# Editing a nanobody against a bacterial acyl carrier protein

The target was a bacterial acyl carrier protein associated with serine palmitoyltransferase.

Target sequence: MNEYQTILEALTEILQPYVPEGQAVNKDTDLVADLGLDSLKVMKILESAEDRFDISIPLNVLPDVRTVNDFVLQIKNLDGSG

Starting nanobody, numbered sequentially along the chain: QVQLQESGGGLVQPGGSLRLSCAASGSDSIFDIMGWYRQDPGKGRELVALILIGGPTKYAGSVKGRFTISRDNAKNTVYLEMSSLKPEDTAVYYCNALLPEEGGGWEQFWGQGTQVTVSS

Here is the predicted structure of the unmutated complex.
């Protein structure tokens, strides 16, 4: 399983508590428009990702993160850099 | 047009305290997220603390228990109370604020920075 798929699967698990029942999550899912996440929920998700991947995610990436794919790429860049 | 102006930086001895303020102008809206980042020359900015519109906070591990972030929505201002300061806290401190955009997402704003120097 490649690095992208590994991160995608882990992030999908982190997102599950916030996903409405019966709704699928994939790389194209929009965090706000599809899942209805507010800033508090996004903060908690970022904290979970920081713990899971042992990285530091600055909130100034939020303007660049709309979809699950965007989030995976940010994690990959932060994890791979360090 | 939104502008962020930091104040309260300066030179302090180790173990000392400082209070940073950041006032926002040019917006009637309350910022969703406000916070402080810091940067040494030639390095990237690192999160120090942030506070959401509803009150929840997040701190970098290195400042937990020593720094306190708060906000005054009526003045559109965020504060950072820094105590038990260490030489490693020396940096330029930048104010950061995020406004929600129509259609989702956030627009980001930065201040000009204020120098904090902790030295004997």
């Amino acid at each position: 399983m490649n690095e992208y798929q590994t991160i995608l699967e882990a992030l999908t698990e982190i997102l599950q508590p916030y996903v409405p029942e019966g709704q699928a999550v994939n790389k194209d899912t929009d965090l706000v428009a599809d899942l209805g996440l507010d800033s508090l929920k996004v903060m908690k998700i970022l904290e979970s990702a920081e713990d899971r991947f042992d990285i530091s995610i600055p909130l100034n990436v939020l303007p660049d993160v709309r979809t699950v794919n965007d989030f995976v790429l940010q994690i990959k860049n932060l994890d791979g850099s360090g | 047009q939104v502008q962020l102006q930091e104040s309260g930086g300066g030179l302090v001895q180790p173990g000392g305290s400082l209070r940073l303020s950041c006032a926002a102008s040019g917006s009637d809206s309350i910022f969703d997220i406000m916070g402080w980042y810091r940067q040494d020359p030639g390095k990237g900015r690192e999160l120090v603390a942030l506070i959401l519109i509803g009150g929840p906070t997040k701190y970098a591990g290195s400042v937990k228990g020593r720094f306190t972030i708060s906000r005054d929505n009526a003045k559109n201002t965020v504060y950072l109370e820094m105590s038990s300061l260490k030489p490693e806290d020396t940096a330029v401190y930048y104010c950061n604020a995020l406004l929600p955009e129509e259609g989702g997402g956030w627009e980001q704003f930065w201040g000009q920075g204020t120098q904090v120097t902790v030295s004997s």

All structures and effects on binding described here came from computational prediction, not from laboratory measurement.

## Candidate 1: p.Pro56Val

Pro56, in the binder's CDR2 loop, rested against target Leu40. Binding was evaluated for p.Pro56Val, which was predicted neither to help nor to hurt appreciably. Valine kept that contact and also reached target Met43, suggesting that either small nonpolar residue fitted. The starting nanobody remained the parent sequence.

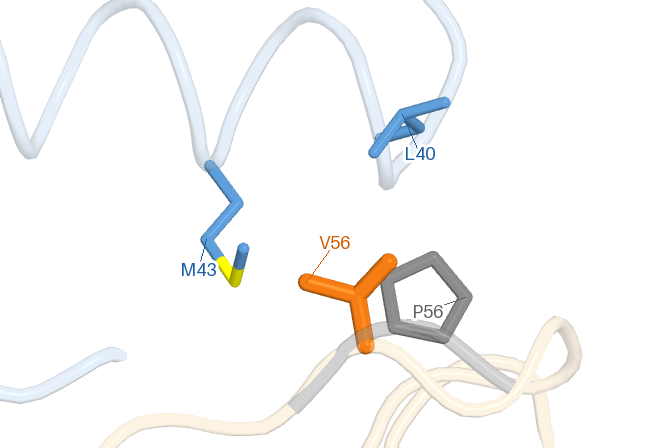
The p.Pro56Val edit beside target Leu40 and Met43, with the old side chain gray, the new one orange and target residues blue. These views use one predicted model apiece and draw its polar contacts as dashes; the discussion ignores those that don't recur across predictions.

## Candidate 2: p.Ile33Leu

Ile33 in CDR1 lay against target Ser39 and Leu59. The binder bearing p.Ile33Leu was predicted to engage the target less tightly than the parent sequence did. No reliable pose emerged. Because these residues are similarly hydrophobic isomers, the position of the side-chain branch may have mattered.

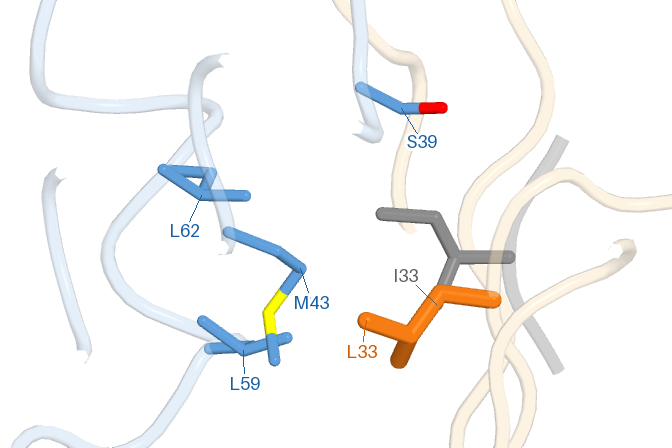
The p.Ile33Leu edit with target Ser39, Met43, Leu59 and Leu62.

## Candidate 3: p.Leu52Gln

Leu52 in CDR2 contacted target Ser39, Leu40 and Met43. Versus the parent sequence, the p.Leu52Gln variant was computed to be the weaker binder. Its placement was uncertain, but an amide would probably shed water against this largely nonpolar patch without gaining enough hydrogen bonds in return.

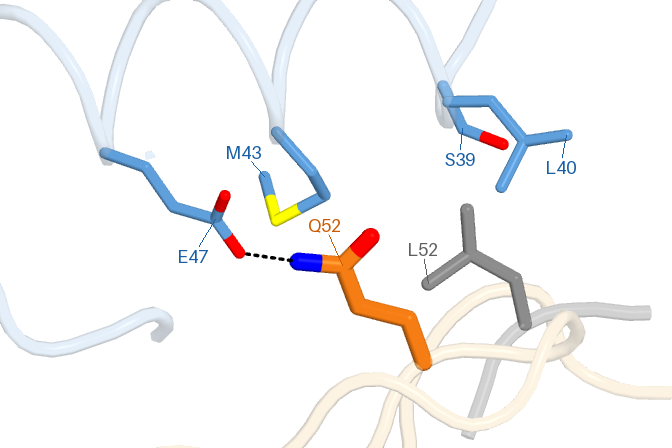
The p.Leu52Gln edit with target Ser39, Leu40, Met43 and Glu47.

## Candidate 4: p.Leu50Ile/p.Lys58Leu/p.Gly104Tyr

In CDR2, Leu50 touched target Leu59, while Lys58 lay against target Met43 and formed a salt bridge with target Glu50. Gly104 in CDR3 grazed target Val32. The variant was predicted to bind worse, and its contacts could not be established. Leucine cannot form that salt bridge, although either accompanying edit could also have contributed.

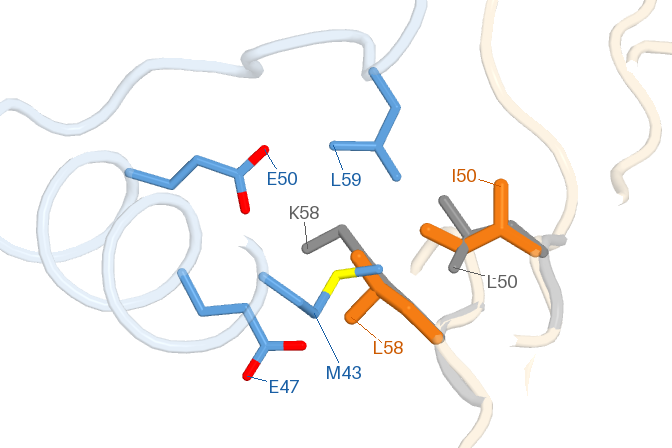
The p.Lys58Leu/p.Leu50Ile edits overlaid on the parent pose, with target Met43, Glu47, Glu50 and Leu59.

## Candidate 5: p.Leu50Lys/p.Leu52Glu/p.Pro56Glu

Binder Leu50, Leu52 and Pro56 together covered target Ser39, Leu40, Met43 and Leu59. Relative to the parent sequence, these edits weakened the predicted association. The variant had no dependable pose, plausibly because charged groups are costly to bury against hydrocarbon.

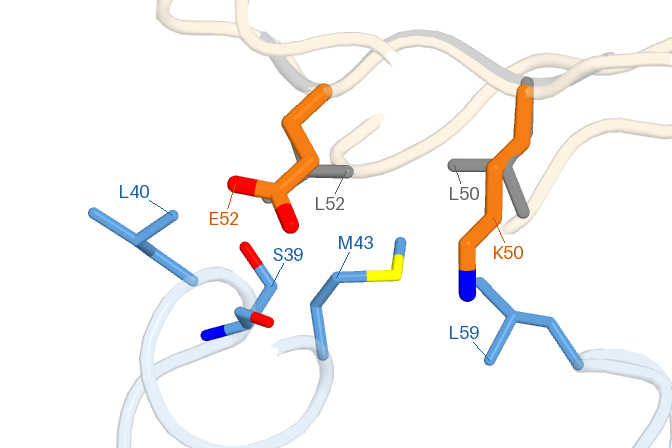
The p.Leu52Glu/p.Leu50Lys edits overlaid on the parent pose, with target Ser39, Leu40, Met43 and Leu59.

## Candidate 6: p.Leu98Phe/p.Pro100Leu/p.Glu107Thr

In CDR3, Leu98 touched target Leu62, while Pro100 and Glu107 had no steady partners. Binding was evaluated for the combined edits, which were predicted to help greatly. This candidate became the parent sequence.

Phe98 spanned target Leu59, Asn60 and Leu62, Leu100 reached target Val32, and Thr107 made no steady contact. Binder Trp106 also gained target Val42. Broader nonpolar packing apparently outweighed the losses: the hydrogen bonds from binder Asp32 to target Ser39 and from binder Tyr37 to the target's Asn60 backbone, and binder Ile33's contact with Ser39. No single edit could be credited.

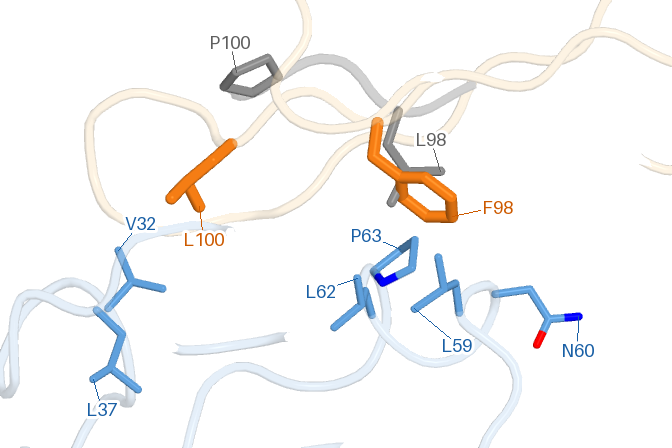
The p.Leu98Phe/p.Pro100Leu edits with target Val32, Leu59, Asn60, Leu62 and their neighbors.

## Candidate 7: p.Leu52Lys/p.Gly105Arg/p.Gln108Leu

Binder Leu52 now rested on target Leu40 and Met43. In CDR3, Gly105 brushed target Arg66 and Gln108 met target Asn60. The binder bearing these edits was predicted to engage far less tightly than the new parent sequence did. It could not be placed reliably. Lysine facing a nonpolar patch and arginine approaching another arginine were both plausible liabilities.

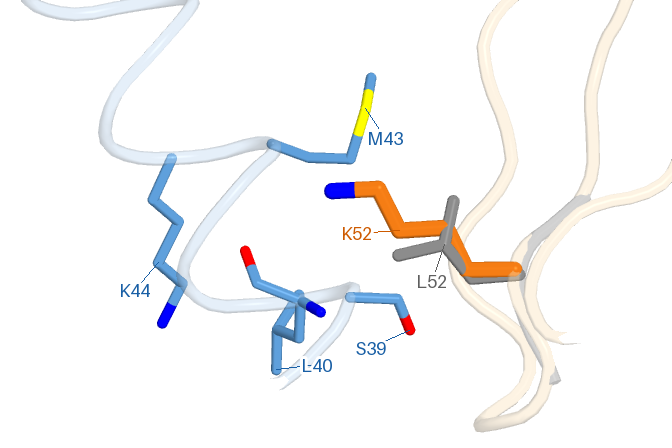
The p.Leu52Lys edit overlaid on the parent pose, with target Ser39, Leu40, Met43 and Lys44.

## Candidate 8: p.Leu50Trp/p.Leu52Glu/p.Gly104Asp

Binder Leu50 and Leu52 shared target Met43, with Leu52 also touching target Leu40. Binder Gly104 skimmed target Val32 and Arg66. Versus the parent sequence, this variant was expected to be much the weaker binder. Its pose was unresolved, though crowding by tryptophan or burial of glutamate could have disrupted the packing.

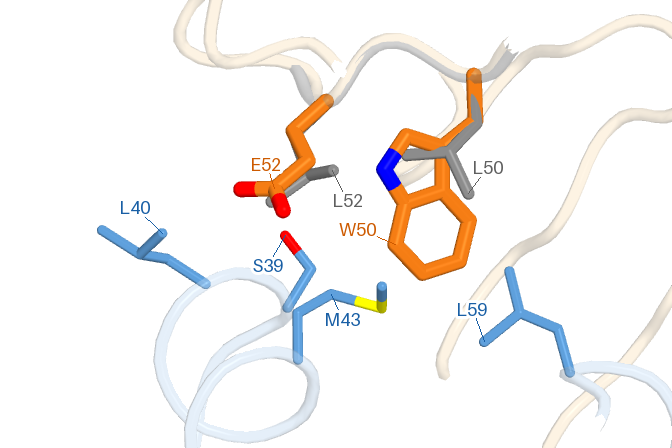
The p.Leu50Trp/p.Leu52Glu edits overlaid on the parent pose, with target Ser39, Leu40, Met43 and Leu59.

## Candidate 9: p.Gly103Ser

Gly103 in CDR3 formed a backbone hydrogen bond to target Arg66. The p.Gly103Ser variant was predicted to bind about as well and was not carried forward. Serine preserved the bond, as might be expected of an interaction that needs no particular side chain.

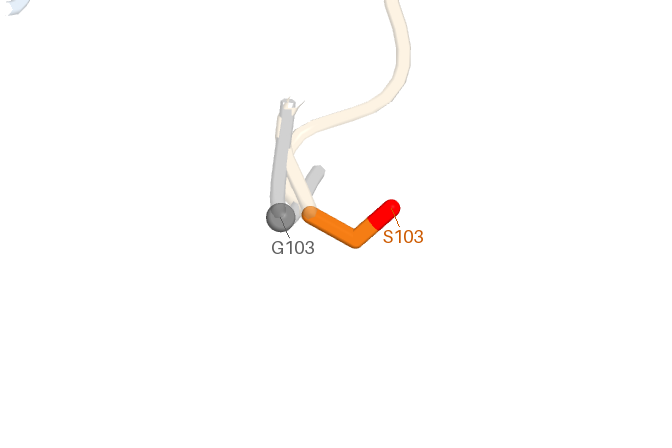
The p.Gly103Ser edit, with no target residue near enough to draw.

## Candidate 10: p.Leu52Val/p.Gly104Tyr/p.Gln108Asp

Binder Leu52 contacted target Leu40 and Met43, Gly104 grazed target Val32 and Arg66, and Gln108 met target Asn60. Relative to the parent sequence, the edits greatly weakened the modelled association.

Val52 touched target Ser39 and Met43, leaving target Leu40 to binder Pro56. Tyr104 only brushed target Arg66, and Asp108 lay against target Pro63 instead of Asn60. The shorter side chains at 52 and 108 may have fitted less well, with little compensation from tyrosine.

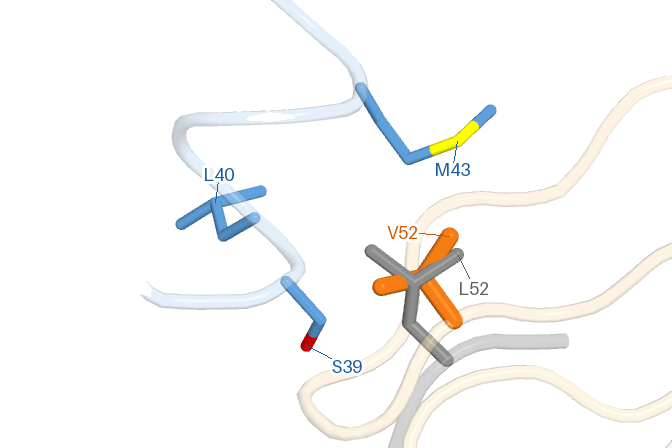
The p.Leu52Val edit with target Ser39, Leu40 and Met43.

## Candidate 11: p.Asp32Arg/p.Leu100Ile/p.Gly103Arg

Asp32 in CDR1 touched target Ser39, binder Leu100 met target Val32, and the binder's Gly103 backbone bonded to target Arg66. When evaluated together, these edits were predicted to hurt binding severely. No trustworthy pose resulted. Added positive charge near Arg66 was one possible cause, and loss of Asp32 another.

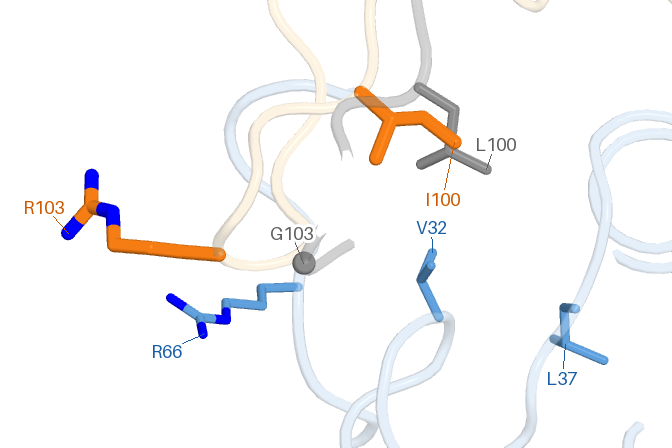
The p.Leu100Ile/p.Gly103Arg edits with target Val32, Leu37 and Arg66.

## Candidate 12: p.Leu50Val/p.Phe98Ile/p.Leu100Ile

Binder Leu50 touched target Met43, Phe98 covered target Leu59, Asn60 and Leu62, and Leu100 met target Val32. The edited binder was predicted to engage less tightly than the parent sequence did.

Val50 switched to target Leu59 and Ile100 added target Asp38, but Ile98 merely grazed target Leu59 and Asn60. Elsewhere in the binder, Ile33 and Tyr37 gained contacts while Trp106 and Gln108 lost some. Losing the broad aromatic ring may have outweighed the gains.

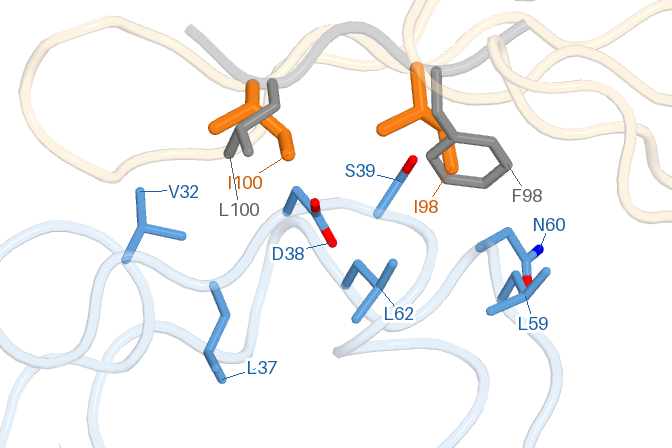
The p.Leu100Ile/p.Phe98Ile edits with target Val32, Asp38, Leu59, Asn60, Leu62 and their neighbors.

## Candidate 13: p.Ser29Asp

Ser29 in CDR1 had no persistent contact with the target. Versus the parent sequence, p.Ser29Asp gave a roughly equal binder in the prediction and was not retained. Aspartate likewise found no partner, so its charge probably stayed in solvent.

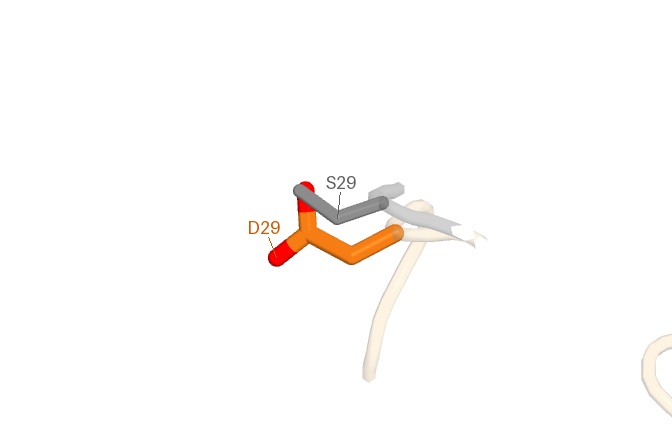
The p.Ser29Asp edit, with no target residue within drawing range.

## Candidate 14: p.Phe98Met

The ring of binder Phe98 lay across target Leu59, Asn60 and Leu62. The p.Phe98Met variant was predicted to bind worse.

Methionine kept those partners and added target Pro63, as did binder Trp106. Binder Pro56 reached target Leu40, and binder Gln108 hydrogen-bonded to the target's Asn60 backbone. These added contacts did not explain the decline. A rigid, flat ring may have fitted better than a flexible chain, which loses more freedom on binding.

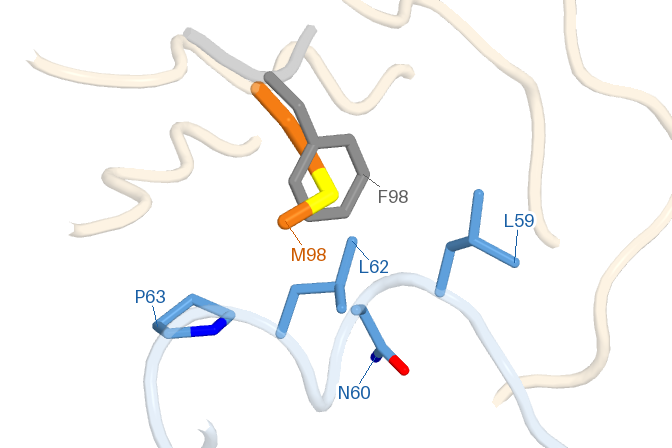
The p.Phe98Met edit with target Leu59, Asn60, Leu62 and Pro63.

## Candidate 15: p.Asp32His

Binder Asp32 sat against target Ser39. Relative to the parent sequence, p.Asp32His sharply weakened the predicted association. Histidine retained only a glancing contact with that serine. So small a contact change scarcely explained the loss; aspartate's charge or its influence on CDR1 shape may have mattered.

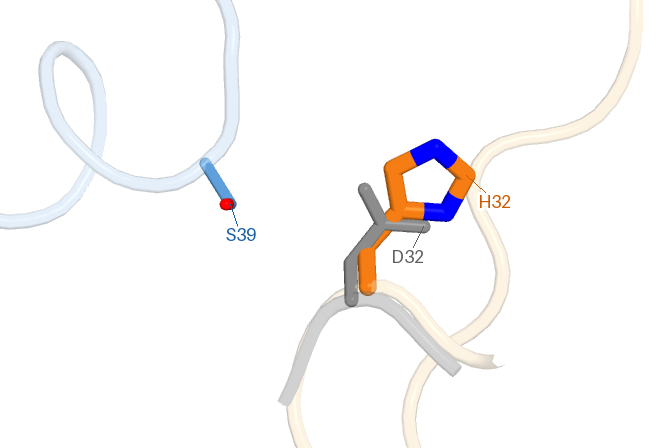
The p.Asp32His edit with target Ser39.

## Candidate 16: p.Gly54Ser

Gly54 in CDR2 had no steady target partner. Binding was evaluated for p.Gly54Ser, which was predicted to help, and this candidate became the parent sequence. Serine only brushed target Leu40, hardly enough to account for the gain. It may have steadied the loop, since serine allows fewer backbone conformations than glycine.

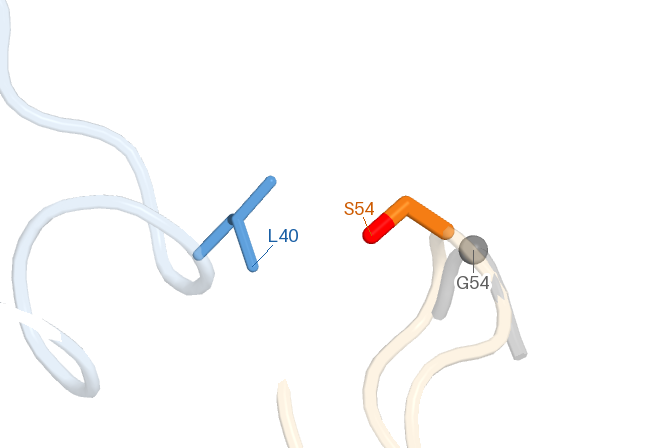
The p.Gly54Ser edit with target Leu40.

## Candidate 17: p.Phe98Met/p.Gly104Ile/p.Gly105Gln

Binder Phe98 covered target Leu59, Asn60 and Leu62. The binder's Gly104 backbone now hydrogen-bonded to target Arg66, which binder Gly105 grazed. With these edits, the binder was predicted to engage far less tightly than the parent sequence did.

Met98 added target Pro63, Gln105 bonded to that proline's backbone, and binder Lys58 formed a salt bridge with target Glu50. However, binder positions 103 and 104 lost their backbone bonds to Arg66, Leu50 lost target Met43, and Trp106 lost target Val42. Replacing the glycines probably reshaped CDR3, compounding the cost of methionine.

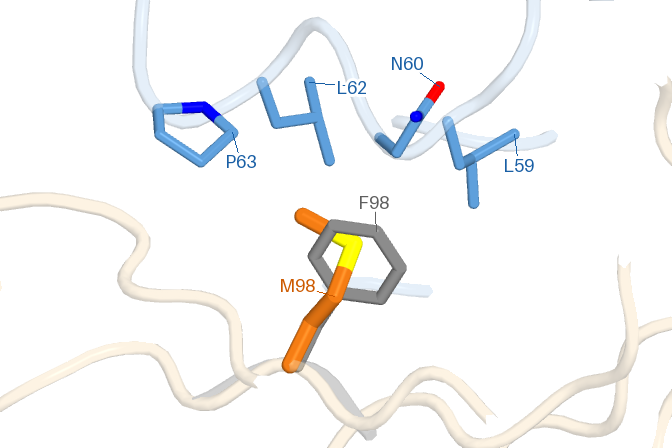
The p.Phe98Met edit beside target Leu59, Asn60, Leu62 and Pro63.

## Candidate 18: p.Leu52Phe/p.Ile53Pro/p.Trp106Leu

Binder Leu52 contacted target Ser39, Leu40 and Met43, Ile53 skimmed target Ser39, and Trp106 bridged target Ser39, Val42 and Leu62. Versus the parent sequence, the variant was computed to be a far weaker binder.

The pose shifted: Phe52 and Pro53 met target Glu9, while Leu106 touched target Thr12 and formed a backbone-to-backbone hydrogen bond with target Val25. Binder Leu50 and Leu100 lost target Met43 and Val32, respectively. Together, the edits apparently spoiled the fit to the original site.

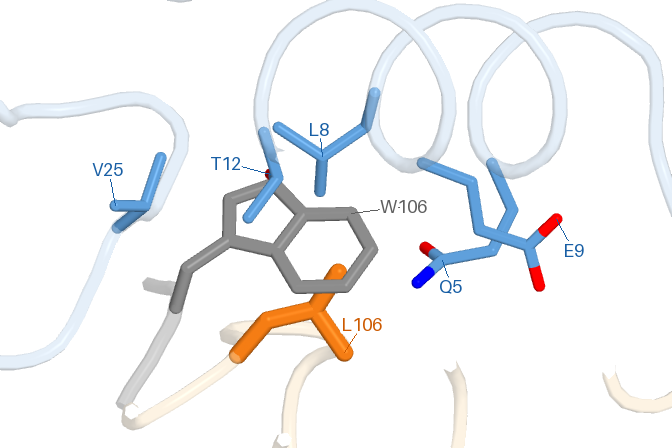
The p.Trp106Leu edit, with the parent binder overlaid on the new pose beside target Gln5, Leu8, Glu9, Thr12 and Val25.

## Candidate 19: p.Asp32Gly/p.Ser54Lys/p.Gly103Val

Binder Asp32 and Ser54 lightly touched target Ser39 and Leu40, respectively, and the binder's Gly103 backbone bonded to target Arg66. The variant was predicted to bind far worse. Gly32 and Val103 preserved their predecessors' contacts, while Lys54 had no steady partner. The contacts left the large decline unexplained, although it matched earlier replacements of Asp32.

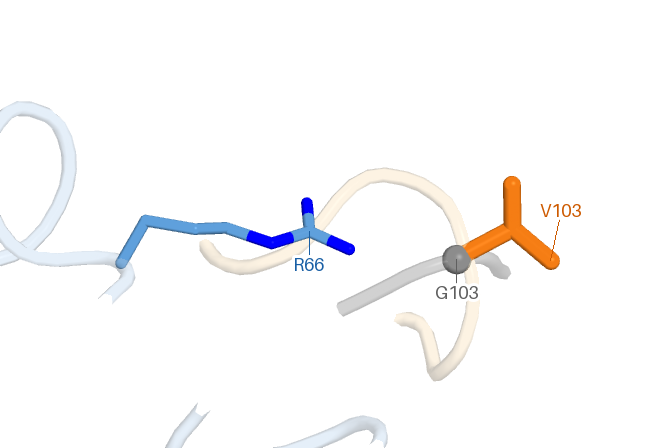
The p.Gly103Val edit with target Arg66.

## The resulting design and the target's preferences

The best design was candidate 16, carrying p.Gly54Ser/p.Leu98Phe/p.Pro100Leu/p.Glu107Thr. It was predicted to bind far better than the starting nanobody, with a confidently modelled interface.

Final sequence: QVQLQESGGGLVQPGGSLRLSCAASGSDSIFDIMGWYRQDPGKGRELVALILISGPTKYAGSVKGRFTISRDNAKNTVYLEMSSLKPEDTAVYYCNAFLLEEGGGWTQFWGQGTQVTVSS

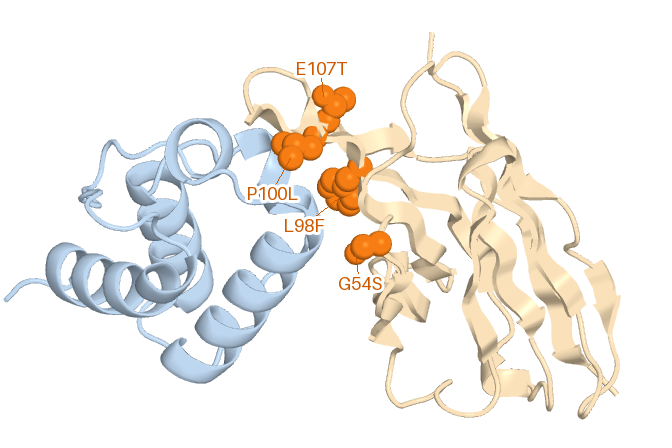
The final complex, with the target pale blue, the binder pale orange and side chains differing from the start as orange spheres.

The predictions favored well-fitted nonpolar side chains across the interface. Binder Ile33, Leu50, Leu52 and Pro56 covered target Ser39, Leu40, Met43 and Leu59. In CDR3, Phe98 lay over target Leu59, Asn60 and Leu62, Leu100 met target Val32, and Trp106 spanned target Ser39, Val42 and Leu62. Binder Gln108 rested on target Asn60, while the backbones of binder Gly103 and Gly104 hydrogen-bonded to target Arg66.

Single edits to the binder favored isoleucine over leucine at 33, leucine over glutamine at 52, phenylalanine over methionine at 98, aspartate over histidine at 32 and serine over glycine at 54. Asp29, Val56 and Ser103 were tolerated. Combined edits argued, less decisively, against charge or extra bulk at 50 and 52 and against replacing Gly104, Gly105, Trp106 or Gln108. Extra contacts alone did not ensure better predicted binding, and even residues with little target contact could matter.